Fitting a nanobody to a SpoVT-AbrB domain protein

The surface this nanobody covers is a helix with its neighbouring strands and loops, a mix of aromatic, aliphatic and charged side chains. It belongs to a SpoVT-AbrB domain-containing protein from unclassified Candidatus Bathyarchaeota. Every structure and effect described here comes from computer prediction, not measurement.

Target sequence: MKCYKDGGEMVPTVIDYEHRGIVVKGVKALKCPVCGEEVIDVDEYGKVKRRIESMIKPLRLRRKISSAGNRPAIYLPEDVVNAVKVEIGDDVEIYVEGNRIIIEPVNTS

Starting nanobody: QVQLQESGGGLVQAGGSLRLSCAASGSIAGIEIGTWYRQAPGKQREWVATMLATGITDYASSVEGRFTLSRDNAKNTVYLQMNSLKPEDTAVYYCNLDDEYDGYWGQGTQVTVSS

Folding the sequences together gives this model.
């Protein structure tokens, strides 16, 4: 692929995306050897974005709905339990908000 | 349910300016990451600029110093101010917004810069 600006032959390279304390290593890019311009395609930047999301978003885990008898069930992951500080036997409220299932601990604090 | 609408593209002379808008409608939970990409004819869609909810911005080297991201949280809209436009900036520009749960794409807006 040629650099649009100067016609230099773009070469594959690997860069570290680093900005203001966010570092994503091993990002594939094309680099113009003449002007130094670097190009990151949408799929490769998706890796950068997923890393950024994990650094700034709250705890997010993916689990499958299982069964308890004939009923749908989900087990709370240890990390979720620790983050919201619930124990076996605690009360929770369950309600629907839009397309989300909300579980709130019922605390007297 | 969330829909994105890009606007602000068009034909402009080299050295000119355009401001692209990306407005989210529907039940978006707040923009965590706003990203612009572009795709010129015969090329891959490439990263242009990213803005985090924290206000941190980052730009591809080809546009740094010329393009500026901003947003209006009340309108769930991200803007890309493009100054000092060059013919090589000609592309379809795509907005990608991420909230806490999902990522959303617009359909793209054409920017054409003539010499």

Numbering is sequential along each chain, with no antibody scheme. Substitutions are always in the binder, and each mutant is compared with the parent, the best design so far.

Q: Binder D98, in CDR3, forms a salt bridge with target K49, while its loop neighbour Y101 has no steady contact. In the model, does D98A/Y101D tighten or loosen the complex?

A: It loosens the predicted complex greatly, leaving no reliable pose. Alanine cannot pair with lysine, which may explain the loss, though the two substitutions are not separated.

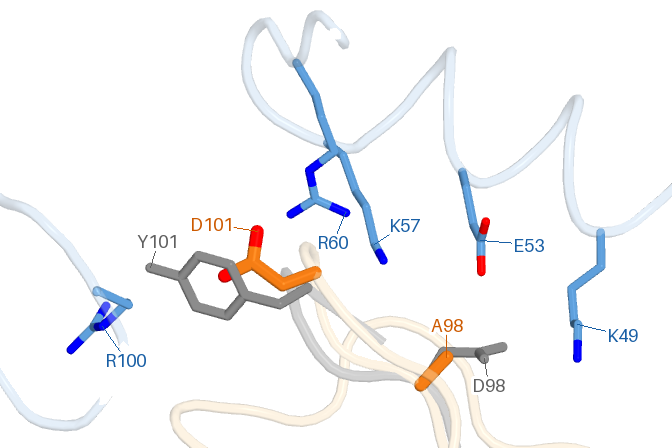
D98A/Y101D near target K49, E53, K57, R60 and R100, with old side chains gray, new ones orange and target residues blue. Dashes in these pictures mark polar contacts in a single prediction; the description keeps to bonds found in a majority of the models.

Q: Neither G34 in the binder's CDR1 nor A53 in CDR2 keeps a steady hold on the target. Does G34A/A53G make the binder less effective?

A: Yes, far less effective by prediction, with no dependable placement. Contacts do not explain this; adding one methyl group and removing another might disturb the loops' shape.

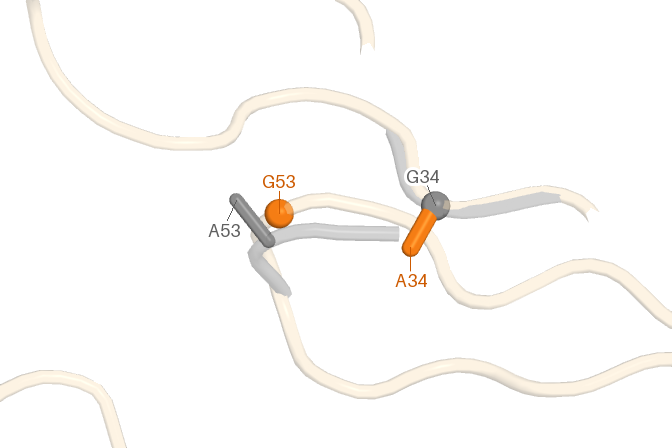
G34A/A53G, with no target residue near enough to draw.

Q: Binder L52, in CDR2, rests against target I52, and G103 in CDR3 makes no lasting contact. Could you say whether L52F/G103E is favourable for binding?

A: It is predicted to be favourable, and this mutant becomes the parent. Binder F52 spreads over target K49, I52, E53 and I56, while binder E103 forms a salt bridge with target R50. A broader hydrophobic face and an acid beside the helix's basic residues could both contribute.

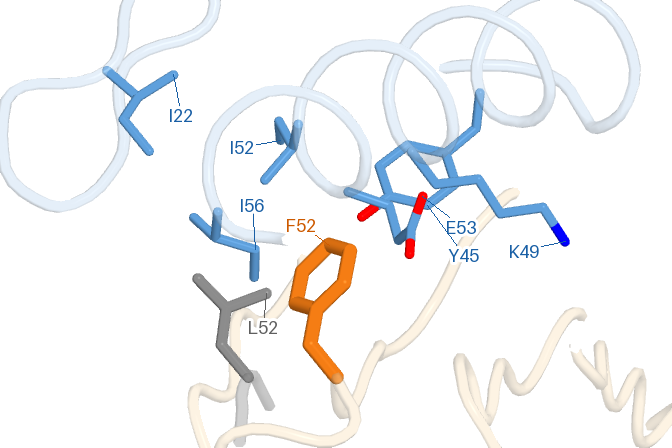
L52F among target I22, Y45, K49, I52, E53 and I56.

Q: In this parent, CDR2 residue D58 hydrogen-bonds to target Y17 and H19, and CDR3 residue N96 to target K49. Should D58N/N96G be considered a downgrade?

A: Yes, a steep predicted downgrade, with no trustworthy pose. Asparagine keeps aspartate's size but lacks its charge, and glycine has no side chain to offer the lysine. Either change could be responsible.

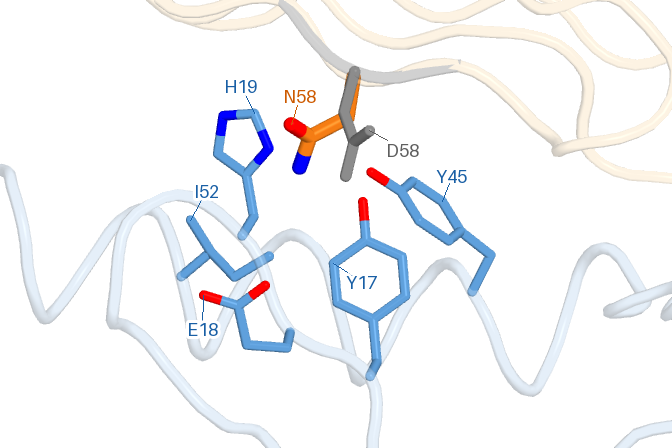
D58N beside target Y17, E18, H19, Y45 and I52.

Q: Would D58Q/N96Y, replacing those same partners of target Y17, H19 and K49, hurt how the binder sticks?

A: Yes, it is predicted to hurt badly, and the binder finds no convincing position. Both replacements are larger, so they may not fit where short polar groups make the hydrogen bonds.

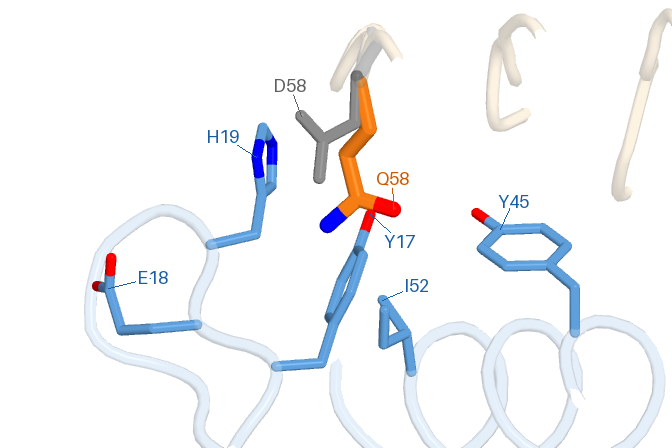
D58Q beside target Y17, E18, H19, Y45 and I52.

Q: Binder T54, in CDR2, only grazes target I56, and binder E100, in CDR3, just brushes target K57. True or false: T54Y/E100W changes binding very little.

A: False; predicted binding improves, and this becomes the parent. Binder Y54 hydrogen-bonds to target H19 and lies against H19 and I56, with binder F52 now touching H19 too. Binder W100 lies along target R60, L61 and R62. The rings probably fill space the old side chains left open, although neither can be credited alone.

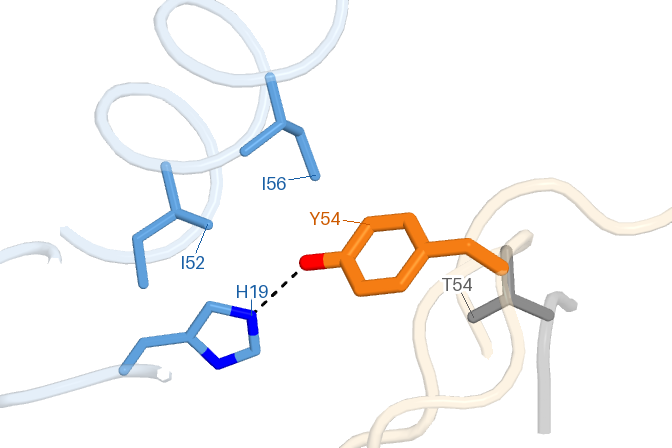
T54Y with target H19, I52 and I56.

Q: The binder's I56, in CDR2, leans on target H19 and R20, and its Y101 now touches target R62. Does I56E/Y101D tighten or loosen the modelled complex?

A: Neither; it is about unchanged, and the parent stays. Binder E56 gains a salt bridge with target R20 but leaves H19, while binder D101 has no steady contact. Gains and losses may cancel. Since Y101D is tolerated here, D98A looks the likelier cause of the first mutant's result.

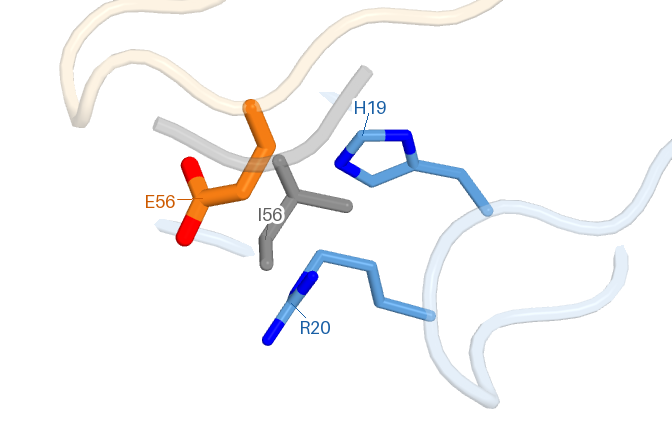
I56E next to target H19 and R20.

Q: Binder D58 still hydrogen-bonds to target Y17 and H19, and binder Y101 rests on target R62. Does D58Q/Y101L make the binder less effective?

A: Yes, much less effective in the prediction, which yields no reliable arrangement. Position 101 has already given up its ring at little apparent cost, so suspicion falls on the longer, uncharged glutamine at 58.

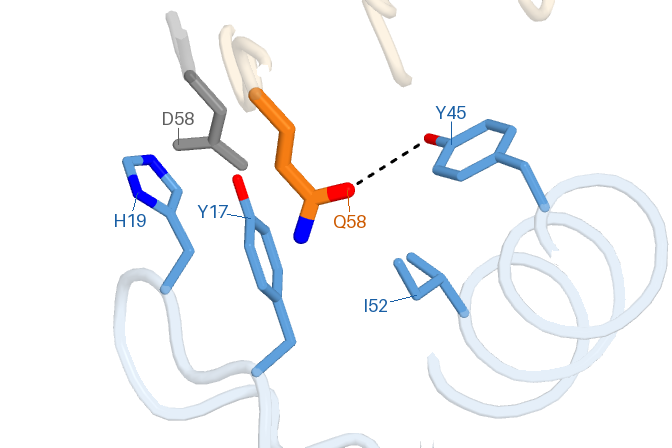
D58Q with target Y17, H19, Y45 and I52.

Q: Binder F52 sits against target H19 and I52, and binder D58 engages target Y17 and H19. May I ask whether F52W/D58H is a favourable change?

A: It is predicted to be strongly unfavourable, and no credible pose emerges. Two bulkier side chains may crowd the area around target H19, and the acid at 58 is gone again.

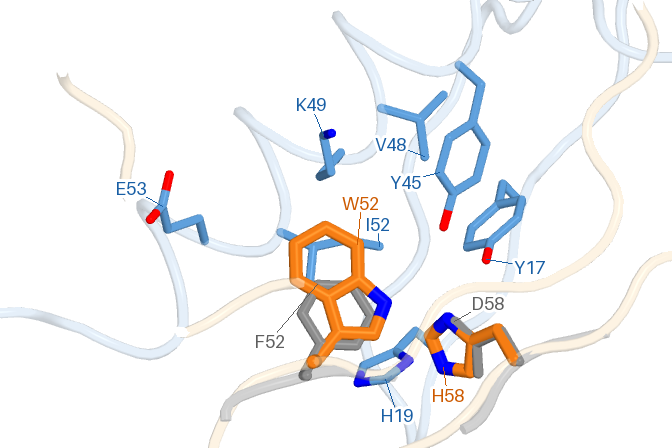
F52W/D58H amid target Y17, H19, Y45, V48, K49, I52 and E53.

Q: Binder Y54 and D58 both hydrogen-bond to target H19; the first also touches target I56, the second bonds to target Y17. Is Y54E/D58E a downgrade from the parent?

A: Yes, a predicted downgrade, though a pose survives. Binder E54 keeps the bond to target H19 and adds a salt bridge with R20, but loses the ring's packing. Binder E58 bonds to target H19 and merely touches Y17. Keeping an acid at 58 may soften the loss, yet the new salt bridge does not make up for it.

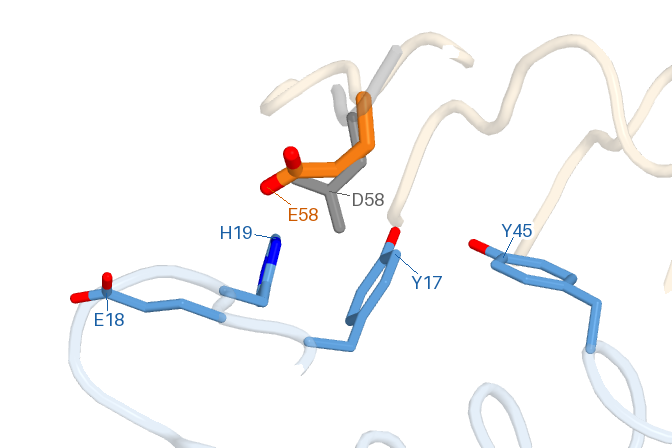
D58E near target Y17, E18, H19 and Y45.

Q: Binder F52 covers target H19 and I52, while binder D98 pairs with target K49 and R50. Would F52I/D98G hurt the binder's grip?

A: Yes, severely, according to the model, which cannot place the mutant with confidence. Branched isoleucine may fit poorly where a flat ring lies, and glycine cannot form salt bridges. The result echoes the earlier removal of D98.

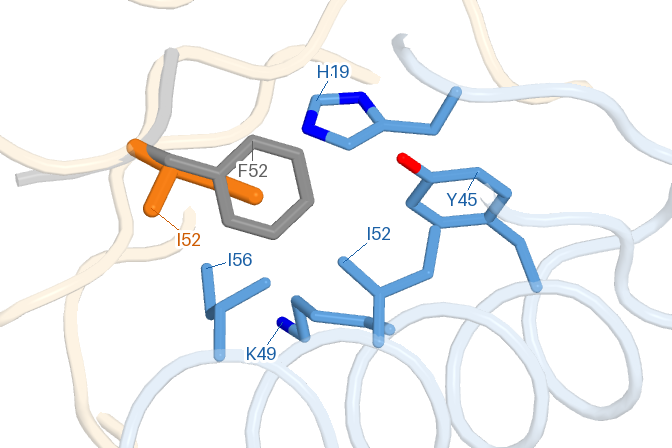
F52I with target H19, Y45, K49, I52 and I56.

Q: Binder F52 and D58 share target H19, and also contact target I52 and Y17 respectively. True or false: F52H/D58G changes binding very little.

A: False; predicted binding deteriorates sharply, with no dependable pose. Histidine is a more polar partner for the target's isoleucine, and glycine removes the hydrogen-bonding group at 58. Either may be enough.

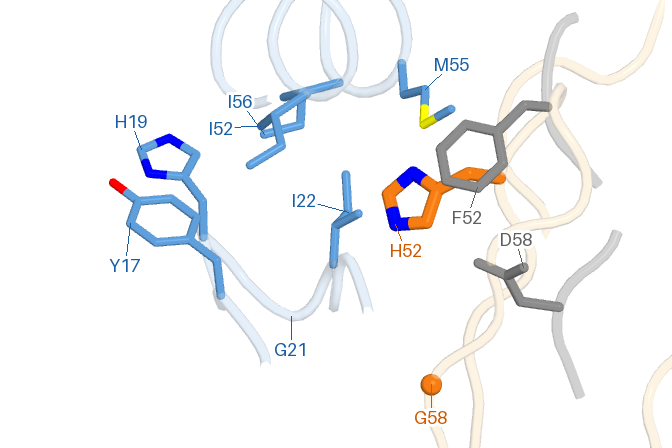
F52H/D58G near target Y17, H19, G21, I22, I52, M55 and I56.

Q: Binder G30 and I31, in CDR1, have no steady target contacts. In the model, does G30N/I31N tighten or loosen the complex?

A: It loosens the modelled complex. Binder N30 skims target R100, N31 makes a hydrogen bond involving backbone with target K57, and binder T35 gains one to target K49. These additions do not explain the decline; the original pair may support the loop's shape.

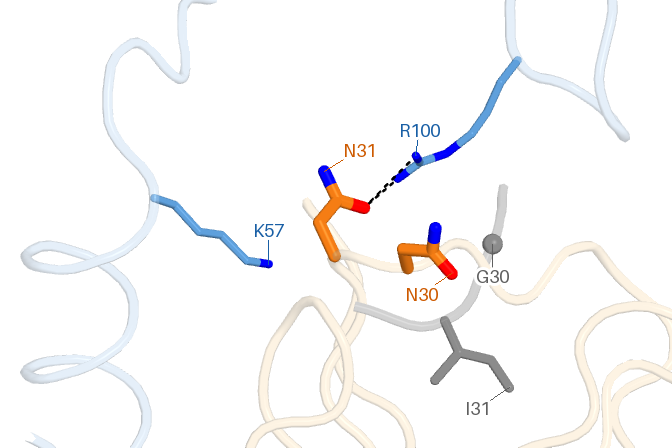
G30N/I31N near target K57 and R100.

Q: Binder Y54 holds target H19 and I56, and binder E103 pairs with target K49 in this parent. Does Y54V/E103M make the binder less effective?

A: Yes, it is expected to be far less effective. Binder V54 has no steady contact, M103 hardly reaches target K49, and binder F52 shifts from target H19 to K49. Losing ring packing, a hydrogen bond and a salt bridge together probably accounts for it.

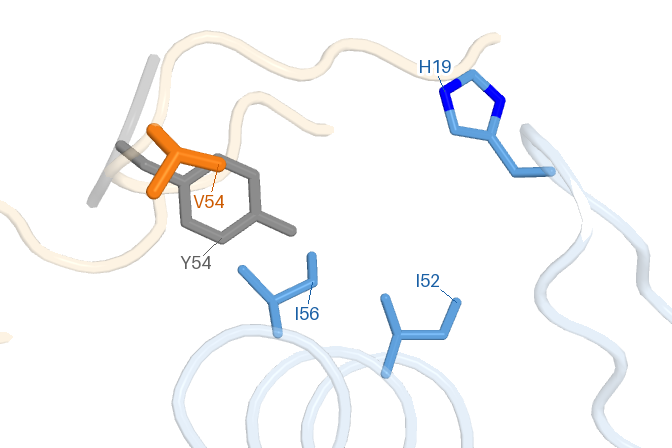
Y54V with target H19, I52 and I56.

Q: Binder F52 contacts target H19 and I52, and binder Y101 contacts target R62. Could you tell me whether F52R/Y101F is favourable?

A: It is highly unfavourable by prediction, and no reliable pose remains. Y101F removes only a hydroxyl, so the likelier cause is arginine, which brings positive charge to a hydrophobic spot near target K49.

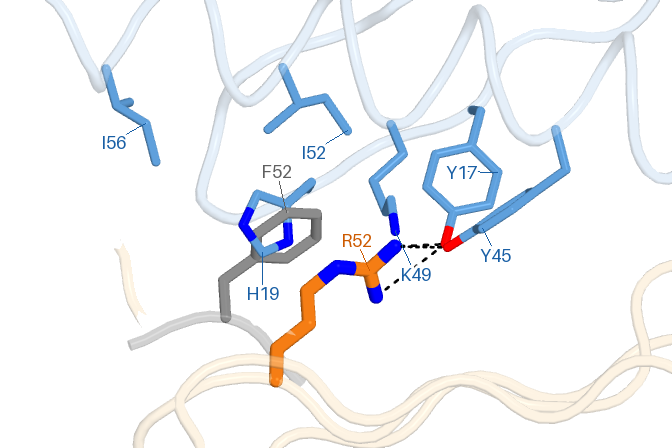
F52R among target Y17, H19, Y45, K49, I52 and I56.

Q: Binder E32, in CDR1, forms salt bridges with target K57 and R100, and binder W100 spans target R60, L61 and R62. Should E32D/W100Y count as a downgrade?

A: No, it is predicted to be a lateral move, and the parent is kept. Binder D32 loses both bridges and sits near the like-charged target E53, while binder Y100 touches only target R60. That so little changes suggests the lost contacts are dispensable.

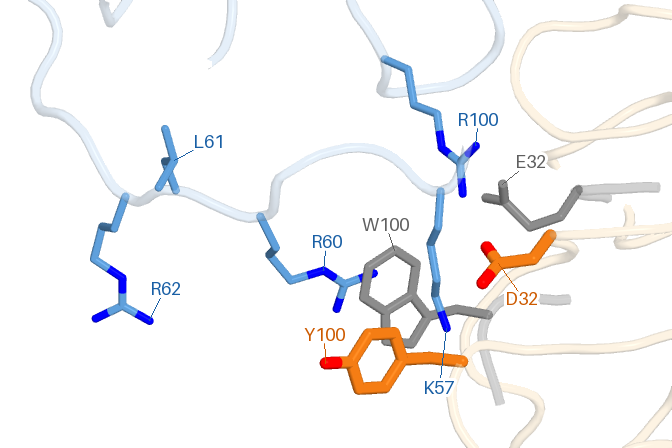
E32D/W100Y near target K57, R60, L61, R62 and R100.

Q: Binder T50, in CDR2, packs against and hydrogen-bonds to target Y45, and binder N96 bonds to target K49. Would T50S/N96H hurt how the binder sticks?

A: Yes, it is predicted to hurt greatly, leaving no convincing pose. Serine lacks threonine's methyl group for packing, and histidine may be too bulky or poorly oriented to bond with the lysine. Their separate effects are unknown.

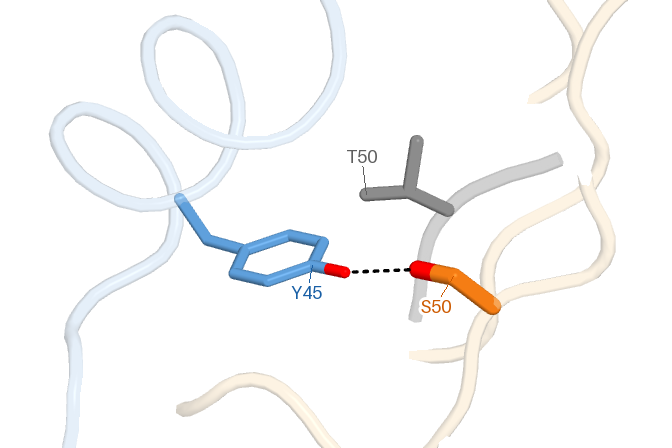
T50S beside target Y45.

The best design overall carries L52F/T54Y/E100W/G103E. It is predicted to bind far better than the start, with moderate confidence in the interface.

Final sequence: QVQLQESGGGLVQAGGSLRLSCAASGSIAGIEIGTWYRQAPGKQREWVATMFAYGITDYASSVEGRFTLSRDNAKNTVYLQMNSLKPEDTAVYYCNLDDWYDEYWGQGTQVTVSS

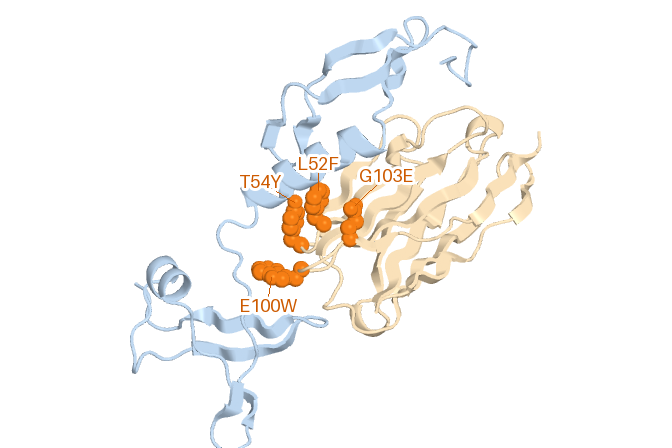
The whole final complex, with the target pale blue, the binder pale orange and the changed side chains as orange spheres.

What the predictions favor rests on a framework base that no mutant tests: binder Y37, R45, W47 and W105 cover target Y17, I40, V42 and Y45, with backbone hydrogen bonds to I40 and V42. Beside it, they favor threonine at binder 50 against target Y45, phenylalanine at 52 and tyrosine at 54 over target H19, I52 and I56, and aspartate at 58 bonding to target Y17 and H19. Target K49 and R50 appear to want acids at binder 98 and 103, with asparagine at 96. An aromatic ring at binder 100, tryptophan or tyrosine, suits the loop around target R60, while binder 32, 56 and 101 seem more forgiving.

Because substitutions come in pairs, these assignments remain inferences. The predictions argue against removing the acids at binder 58 and 98, replacing N96, putting bulkier, branched or polar residues at 52, or giving up the ring at 54. They also advise care with binder 30, 31, 34 and 53, where changes can be costly even without a steady target contact to lose.